# Editing a minibinder against cofilin

Target, cofilin: MEYVLLSRSGVAVADASLGAFNDLKLGKKYKFIIFKLNDSKTEIVVEETSTEQDYDAFLEKLPENDCKYAIYDFEYEIGNGEGKRSKIVFFTWSPDTAPIRAKMVYASSKDALRKALNGISTDIQGTDFSEVAYESVLETVSRGAGSH

Starting binder: MSESEREERLREIERLKEEMEKFFARIFNEIQRLFGKADPGSEAGEIKRELLIRLYEIYEAMRRFFLEQMRKLQ

Computed backbone of the complex, before any changes:
Amino acid sequence: MEYVLLSRSGVAVADASLGAFNDLKLGKKYKFIIFKLNDSKTEIVVEETSTEQDYDAFLEKLPENDCKYAIYDFEYEIGNGEGKRSKIVFFTWSPDTAPIRAKMVYASSKDALRKALNGISTDIQGTDFSEVAYESVLETVSRGAGSH
Amino acid sequence: MSESEREERLREIERLKEEMEKFFARIFNEIQRLFGKADPGSEAGEIKRELLIRLYEIYEAMRRFFLEQMRKLQ
Repeated sequence: MEYVLLSRSGVAVADASLGAFNDLKLGKKYKFIIFKLNDSKTEIVVEETSTEQDYDAFLEKLPENDCKYAIYDFEYEIGNGEGKRSKIVFFTWSPDTAPIRAKMVYASSKDALRKALNGISTDIQGTDFSEVAYESVLETVSRGAGSH
Repeated sequence: MSESEREERLREIERLKEEMEKFFARIFNEIQRLFGKADPGSEAGEIKRELLIRLYEIYEAMRRFFLEQMRKLQ
């Protein structure tokens, strides 16, 4: 394989990763998906899928010392009685205590996954749990609700 | 080369690798600080993305070089 310094990242998105995302988005089969890079850092693969509705269950999947990507089907109530909204939220989890190599490879590979996943309304970069806390995410997703 | 001399050269190369990693960590953190709020679709966001990709490519090449030199001394 020829490697060109000006080329885009060469990281691929596994077919299973696209399938799990579509099952979440179109089938409502999962509440969240955790993705990771494989050991050779050449492919983004599914680490875990879950139907668990408790947001704290999702937060428990985010390690303090490593990076992940995630998709969460975020449901929230409109305060004026208009019912529920659902937004697909993309997370880049990159805690300060993760190894620098992991932080660098996940930051540089994010675009490959984001381009493959259609219908994401919100991107969140998390470096600590306060940035991915339920209330922080709720504020972010509800801020965009009136613009479309 | 004696075992003592080999061990000393390994420690020297390990120290240099650690300094290289600190250098790249500083550059990475600075890119994140300067461009961290850039919209992904904006010109600034594209520059950030390109910088992060290139930084990682150079870092990996240097890391592999250091690891190979250490392997040769073992």

All structures and outcomes described here were predicted by computation, and none was measured experimentally.

## Round 1: histidine in place of Phe28, valine in place of Arg54

The predicted effect of His28 and Val54 on binding was unfavorable against the incumbent, the best design so far. Phe28, in the binder's first helix, had packed against cofilin's Ile100, Lys103, Met104 and Ala107, while Arg54, in the second, had no stable contact. The variant could not be placed reliably, perhaps because polar histidine suited that largely nonpolar patch poorly.

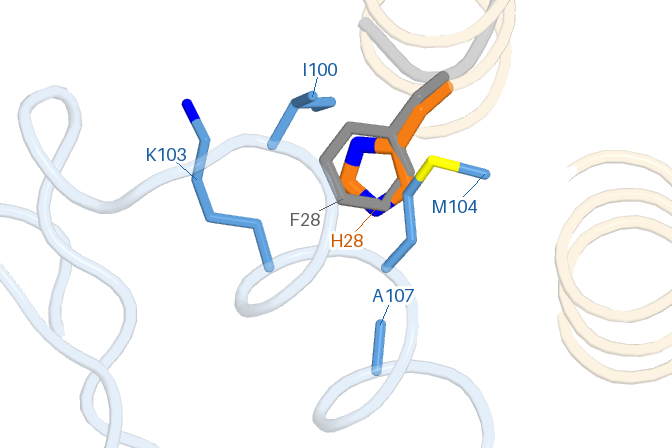
Histidine (orange) in place of Phe28 (gray), overlaid on the earlier pose, with cofilin's Ile100, Lys103, Met104 and Ala107 (blue). Throughout, dashed lines are the polar contacts of just the one model drawn; the text counts only contacts that most of the models share.

## Round 2: glutamine in place of Glu46, phenylalanine in place of Tyr59

Modeling suggested that, with Gln46 and Phe59, the binder lost affinity, and its pose became uncertain. In its second helix, Glu46 had lacked a steady partner, whereas Tyr59 had rested on cofilin's Arg101 and Met104. The tyrosine hydroxyl may have mattered, although no hydrogen bond supported that reading.

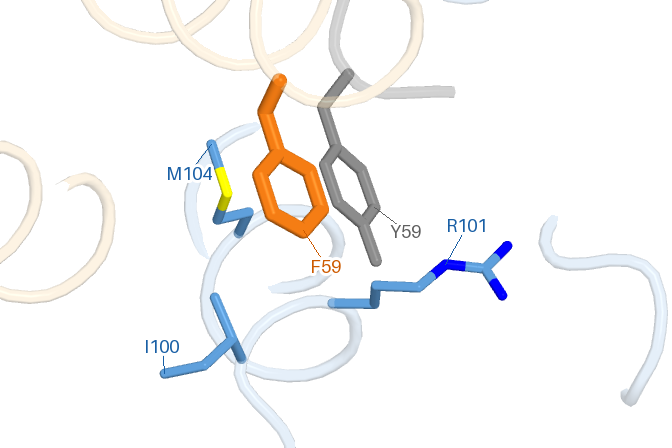
Phenylalanine in place of Tyr59, near cofilin's Ile100, Arg101 and Met104.

## Round 3: threonine in place of Phe28, phenylalanine in place of Tyr59

The binder with Thr28 and Phe59 was predicted to underperform the incumbent and had no dependable pose. Small, polar threonine probably could not cover the patch around cofilin's Met104, but Phe59 was also present in the previous loss, so neither edit could be singled out.

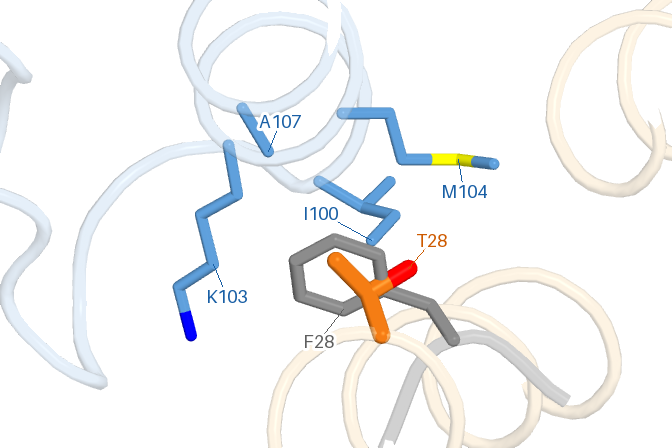
Threonine in place of Phe28, with cofilin's Ile100, Lys103, Met104 and Ala107.

## Round 4: histidine in place of Gln32, valine in place of Glu60

The computed effect of His32 and Val60 was strongly unfavorable, leaving the pose unresolved. The binder's Gln32 had only grazed cofilin's Gln125, but Glu60, in the second helix, had formed a salt bridge with cofilin's Arg101. Valine cannot pair with a charge, making it the likelier cause.

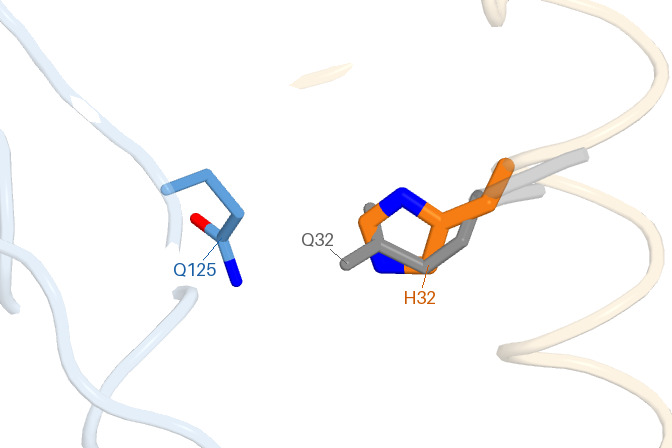
Histidine in place of Gln32, overlaid on the earlier pose near cofilin's Gln125.

## Round 5: leucine in place of Phe28, phenylalanine in place of Tyr56

With Leu28 and Phe56, the binder roughly retained its modeled affinity, and the incumbent stayed. Leu28 kept cofilin's Lys103 and Met104 but lost Ile100 and Ala107, while the binder's Glu21 picked up Ile100. Phe56, in the second helix, packed on cofilin's Met104 and Val105 as tyrosine had. Sizable hydrophobic side chains apparently sufficed at both positions.

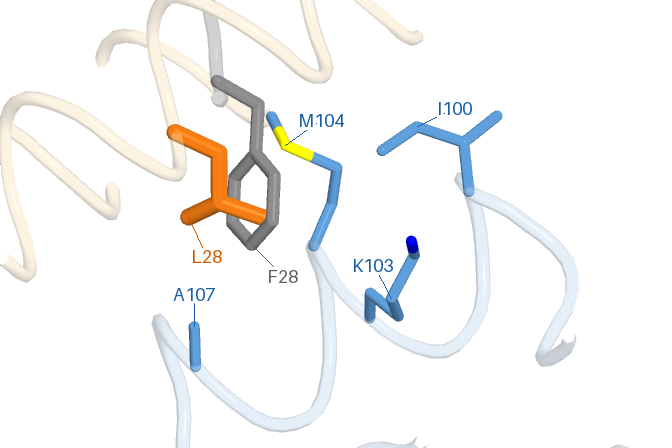
Leucine in place of Phe28, with cofilin's Ile100, Lys103, Met104 and Ala107.

## Round 6: histidine in place of Ile53, glutamate in place of Arg63

The binder carrying His53 and Glu63 fell behind the incumbent in predicted binding, with no reliable placement. In its second helix, Ile53 had brushed cofilin's Ser9 and Ser108, and Arg63 had packed against cofilin's Arg101 despite their like charges. Reversing that charge might have been expected to help, so lost packing or a poorly fitting histidine may have outweighed any benefit.

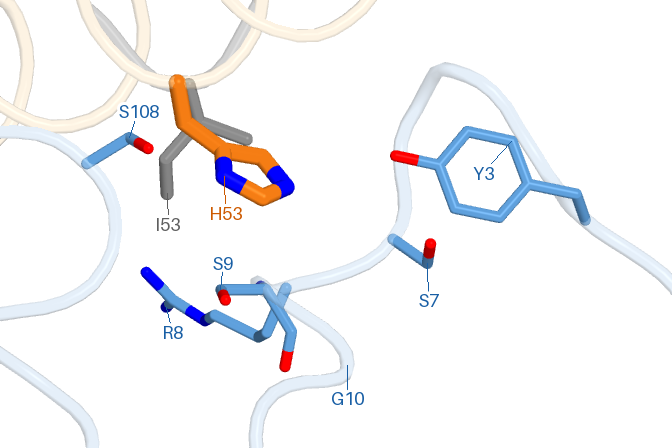
Histidine in place of Ile53, overlaid on the earlier pose near cofilin's Arg8, Ser9 and Ser108.

## Round 7: glutamate in place of Tyr56, aspartate in place of Glu57

The predicted effect of Glu56 and Asp57 was about neutral, and they were not kept. Binder position 56 traded cofilin's Met104 and Val105 for Ile100, while position 57 remained without a steady contact. Because the pose changed, the tie did not show that glutamate could fill the aromatic ring's role.

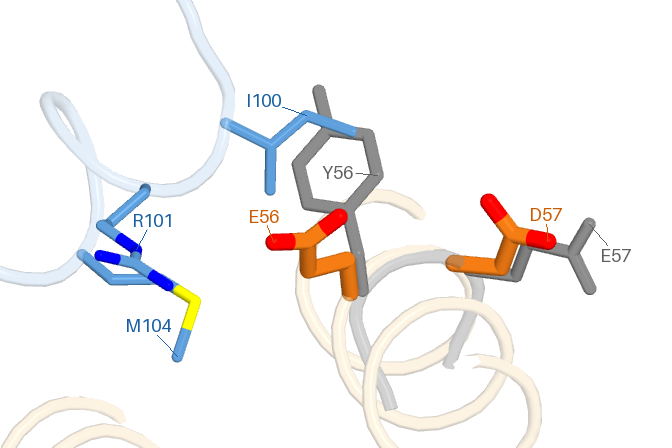
Glutamate in place of Tyr56 and aspartate in place of Glu57, with the old binder overlaid on the new pose near cofilin's Ile100, Arg101 and Met104.

## Round 8: aspartate in place of both Arg49 and Glu60

Modeling indicated that the binder lost affinity with Asp49 and Asp60, and no pose was convincing. Arg49, in its second helix, had packed on cofilin's Asp111, which another aspartate would probably repel. Asp60 preserved the charge but may have been too short to reach cofilin's Arg101.

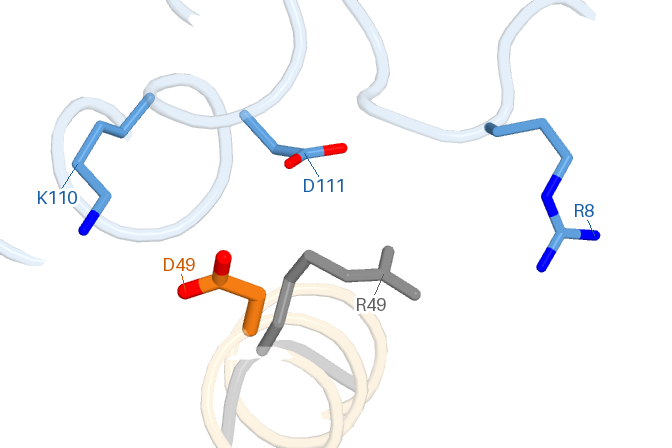
Aspartate in place of Arg49, near cofilin's Arg8, Lys110 and Asp111.

## Round 9: phenylalanine in place of Leu52, methionine in place of Tyr56

The binder with Phe52 and Met56 was computed to underperform the incumbent, and its placement was doubtful. Its Leu52 had lightly touched cofilin's Ala107 and Ser108, where a ring may have been too bulky. Flexible methionine may also have covered cofilin's Met104 and Val105 less well than tyrosine.

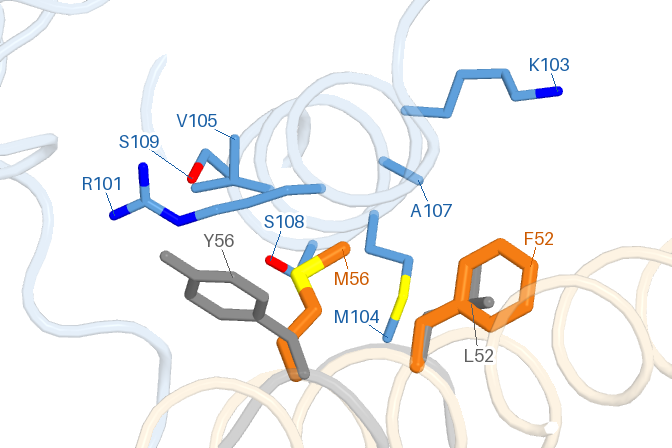
Phenylalanine in place of Leu52 and methionine in place of Tyr56, overlaid on the earlier pose near cofilin's Met104, Val105, Ala107 and Ser108.

## Round 10: phenylalanine in place of Pro40, lysine in place of Arg49

The predicted effect of Phe40 and Lys49 was favorable, and this variant became the incumbent. Pro40, in the binder's loop, had only skimmed cofilin's Asp123; Phe40 packed on cofilin's Lys110 and Arg114, whose long aliphatic stems can support a ring. Lys49 still packed on cofilin's Asp111 and added a salt bridge to it, though near the like-charged Lys115. Either edit could have contributed.

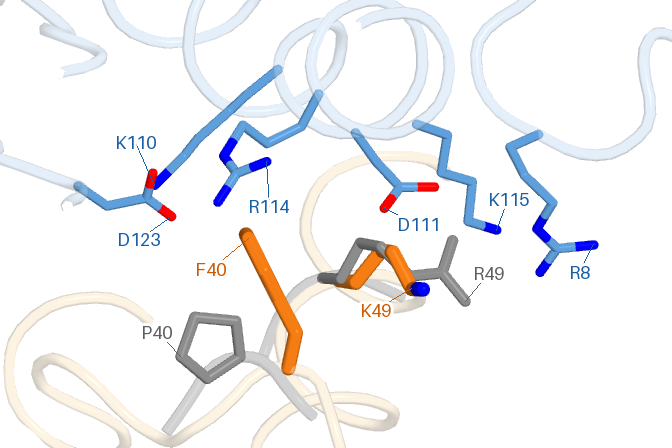
Phenylalanine in place of Pro40 and lysine in place of Arg49, with cofilin's Lys110, Asp111, Arg114 and Lys115.

## Round 11: aspartate in place of Glu21, valine in place of Ile53

With Asp21 and Val53, the binder's modeled affinity dropped sharply and its pose became unreliable. Glu21, in its first helix, had just reached cofilin's Ile100, and Ile53 now packed on cofilin's Arg8, Ser9 and Ser108. Both edits shortened a side chain, but these contacts hardly explained so large a loss.

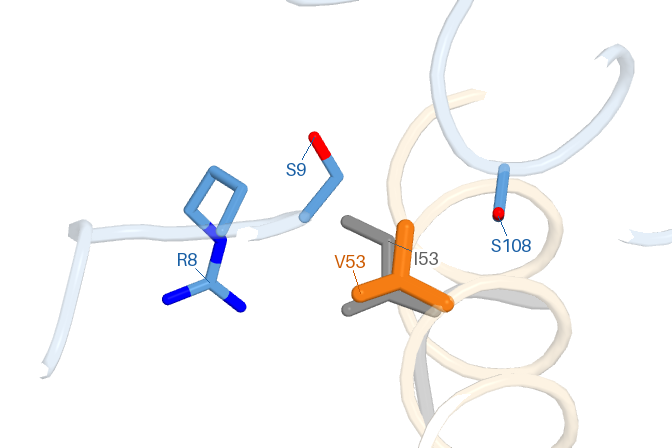
Valine in place of Ile53, overlaid on the earlier pose with cofilin's Arg8, Ser9 and Ser108.

## Round 12: histidine in place of Lys49, valine in place of Ile53

The binder with His49 and Val53 was predicted to outbind the incumbent and replaced it. His49 gave up the salt bridge to cofilin's Asp111 but also the like-charge contact with Lys115, and Val53 kept only cofilin's Ser108. The gain may have arisen elsewhere: the binder's Lys37 bonded to cofilin's Glu131 and Gln125 backbone, and its Asp39 paired with cofilin's Lys110. Valine's acceptance here cast suspicion on Asp21 in the previous round.

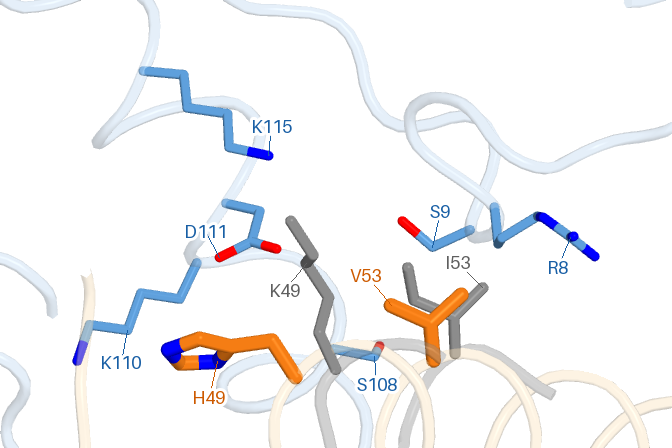
Histidine in place of Lys49 and valine in place of Ile53, near cofilin's Ser108, Lys110, Asp111 and Lys115.

## Round 13: tryptophan in place of Phe24, aspartate in place of Arg54

The computed effect of Trp24 and Asp54 was essentially null, leaving the incumbent unchanged. Trp24, in the first helix, packed on cofilin's Met104 as phenylalanine had. Asp54 turned a like-charge contact with cofilin's Arg8 into a salt bridge, but the binder's Asp39 lost its bridge to cofilin's Lys110, possibly offsetting that gain.

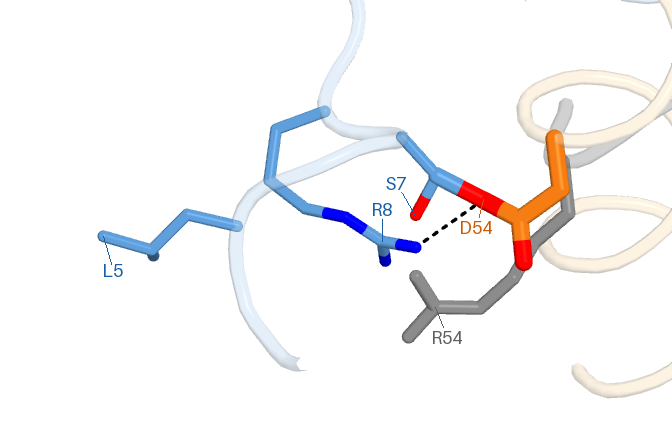
Aspartate in place of Arg54, near cofilin's Leu5, Ser7 and Arg8.

## Round 14: asparagine in place of Phe40, glutamine in place of Glu60

Modeling suggested a large loss of affinity with Asn40 and Gln60, and gave no trustworthy pose. The edits removed a ring that lay against cofilin's Asp111 and Arg114, and the charge that paired with its Arg101. Both losses plausibly mattered.

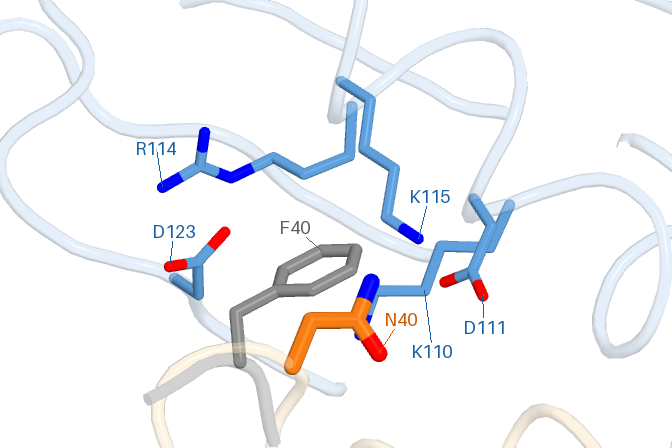
Asparagine in place of Phe40, overlaid on the earlier pose near cofilin's Asp111 and Arg114.

## Round 15: leucine in place of Phe24, proline in place of His49

The binder with Leu24 and Pro49 fell far short of the incumbent in predicted binding and could not be placed confidently. Phe24 had packed on cofilin's Met104, while His49 had only slight contact with cofilin's Lys110 and Asp111. Proline probably disrupted the second helix, although the smaller leucine may also have cost packing.

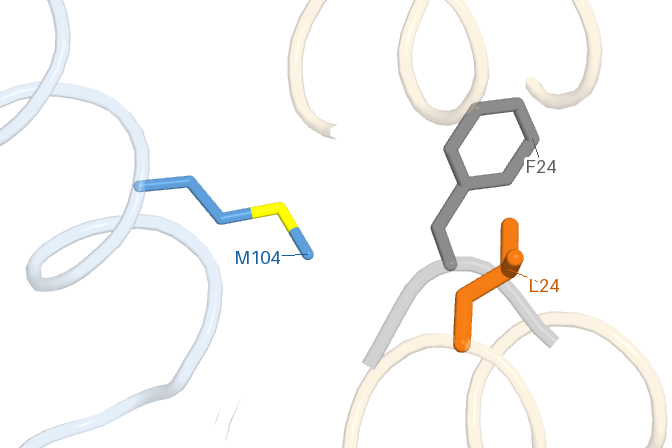
Leucine in place of Phe24, beside cofilin's Met104.

## Round 16: glutamine in place of Phe40, phenylalanine in place of Glu50

The predicted effect of Gln40 and Phe50 was strongly unfavorable. Gln40 merely grazed cofilin's Asp123, abandoning Asp111 and Arg114, and the neighboring binder residue Asp39 lost its bridge to cofilin's Lys110. Position 50 had no steady contact before or after, which pointed to the missing ring at position 40.

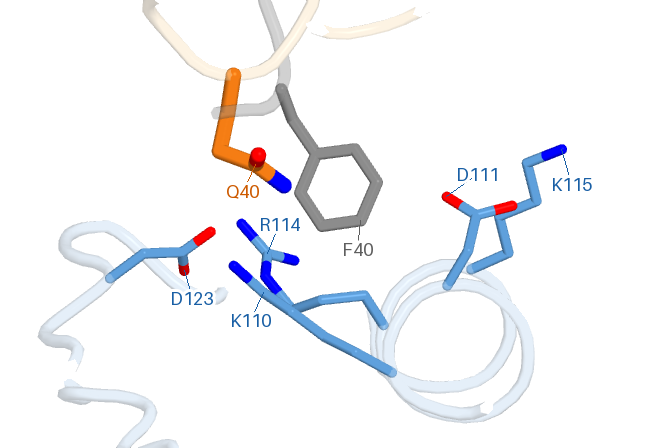
Glutamine in place of Phe40, near cofilin's Asp111, Arg114 and Asp123.

## Round 17: glutamate in place of Asp39, asparagine in place of Glu57

With Glu39 and Asn57, the binder gained modeled affinity and became the incumbent. Glu57 had scarcely touched cofilin's Arg8, whereas Asn57, with an amide that can donate and accept hydrogen bonds, engaged the backbone of cofilin's Leu5, Leu6 and Arg8 and packed on Leu6. Glu39 lost aspartate's bonds to cofilin's Lys110 and Gln125, and the binder's Lys37 lost its bonds too. Asn57 was therefore the likelier source of the gain.

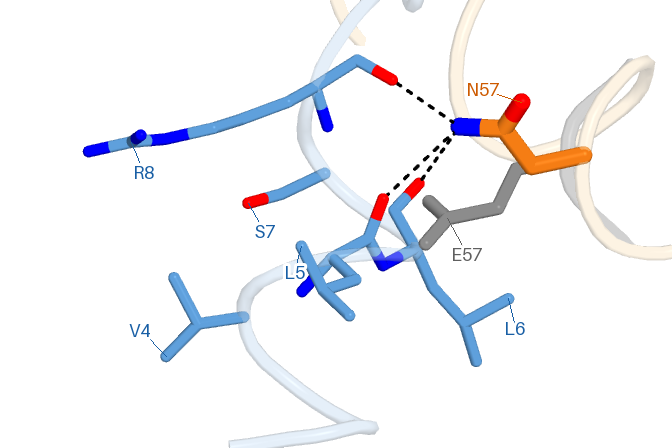
Asparagine in place of Glu57, beside cofilin's Leu5, Leu6, Ser7 and Arg8.

## What the predictions favored

The best design carried Glu39, Phe40, His49, Val53 and Asn57. It was predicted to bind far better than the starting binder, with a confidently modeled interface.

Final binder: MSESEREERLREIERLKEEMEKFFARIFNEIQRLFGKAEFGSEAGEIKHELLVRLYNIYEAMRRFFLEQMRKLQ

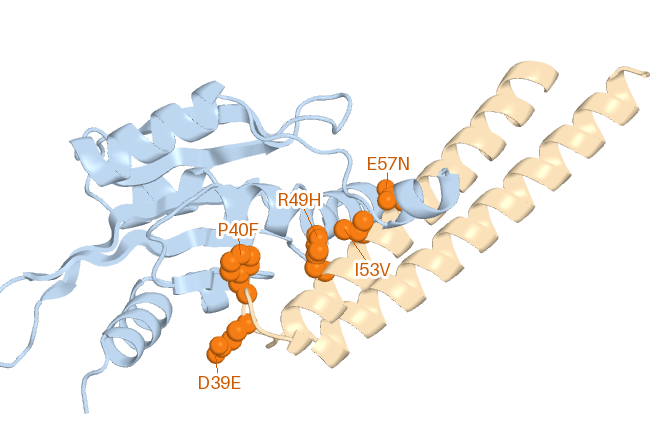
The final complex, with cofilin pale blue, the binder pale orange and side chains differing from the start as orange spheres.

Because edits came in pairs, preferences at single positions remained inferences. The predictions favored a hydrophobic core around cofilin's Met104, supplied by the binder's Phe24, Phe28, Leu55, Tyr56 and Tyr59, with tryptophan tolerated at 24, leucine at 28 and phenylalanine at 56. Around that core, they favored an aromatic ring at binder position 40 against cofilin's Arg114, glutamate at 60 to pair with cofilin's Arg101, and asparagine at 57 for the backbone around cofilin's Leu6. Compact aliphatic residues at 52 and 53 suited the surface near cofilin's Ser108, and histidine or lysine at 49 suited its Asp111.

The predictions disfavored variants with polar residues at binder positions 28 or 40, aspartate or proline at 49, phenylalanine at 59, or a shortened or uncharged side chain at 60.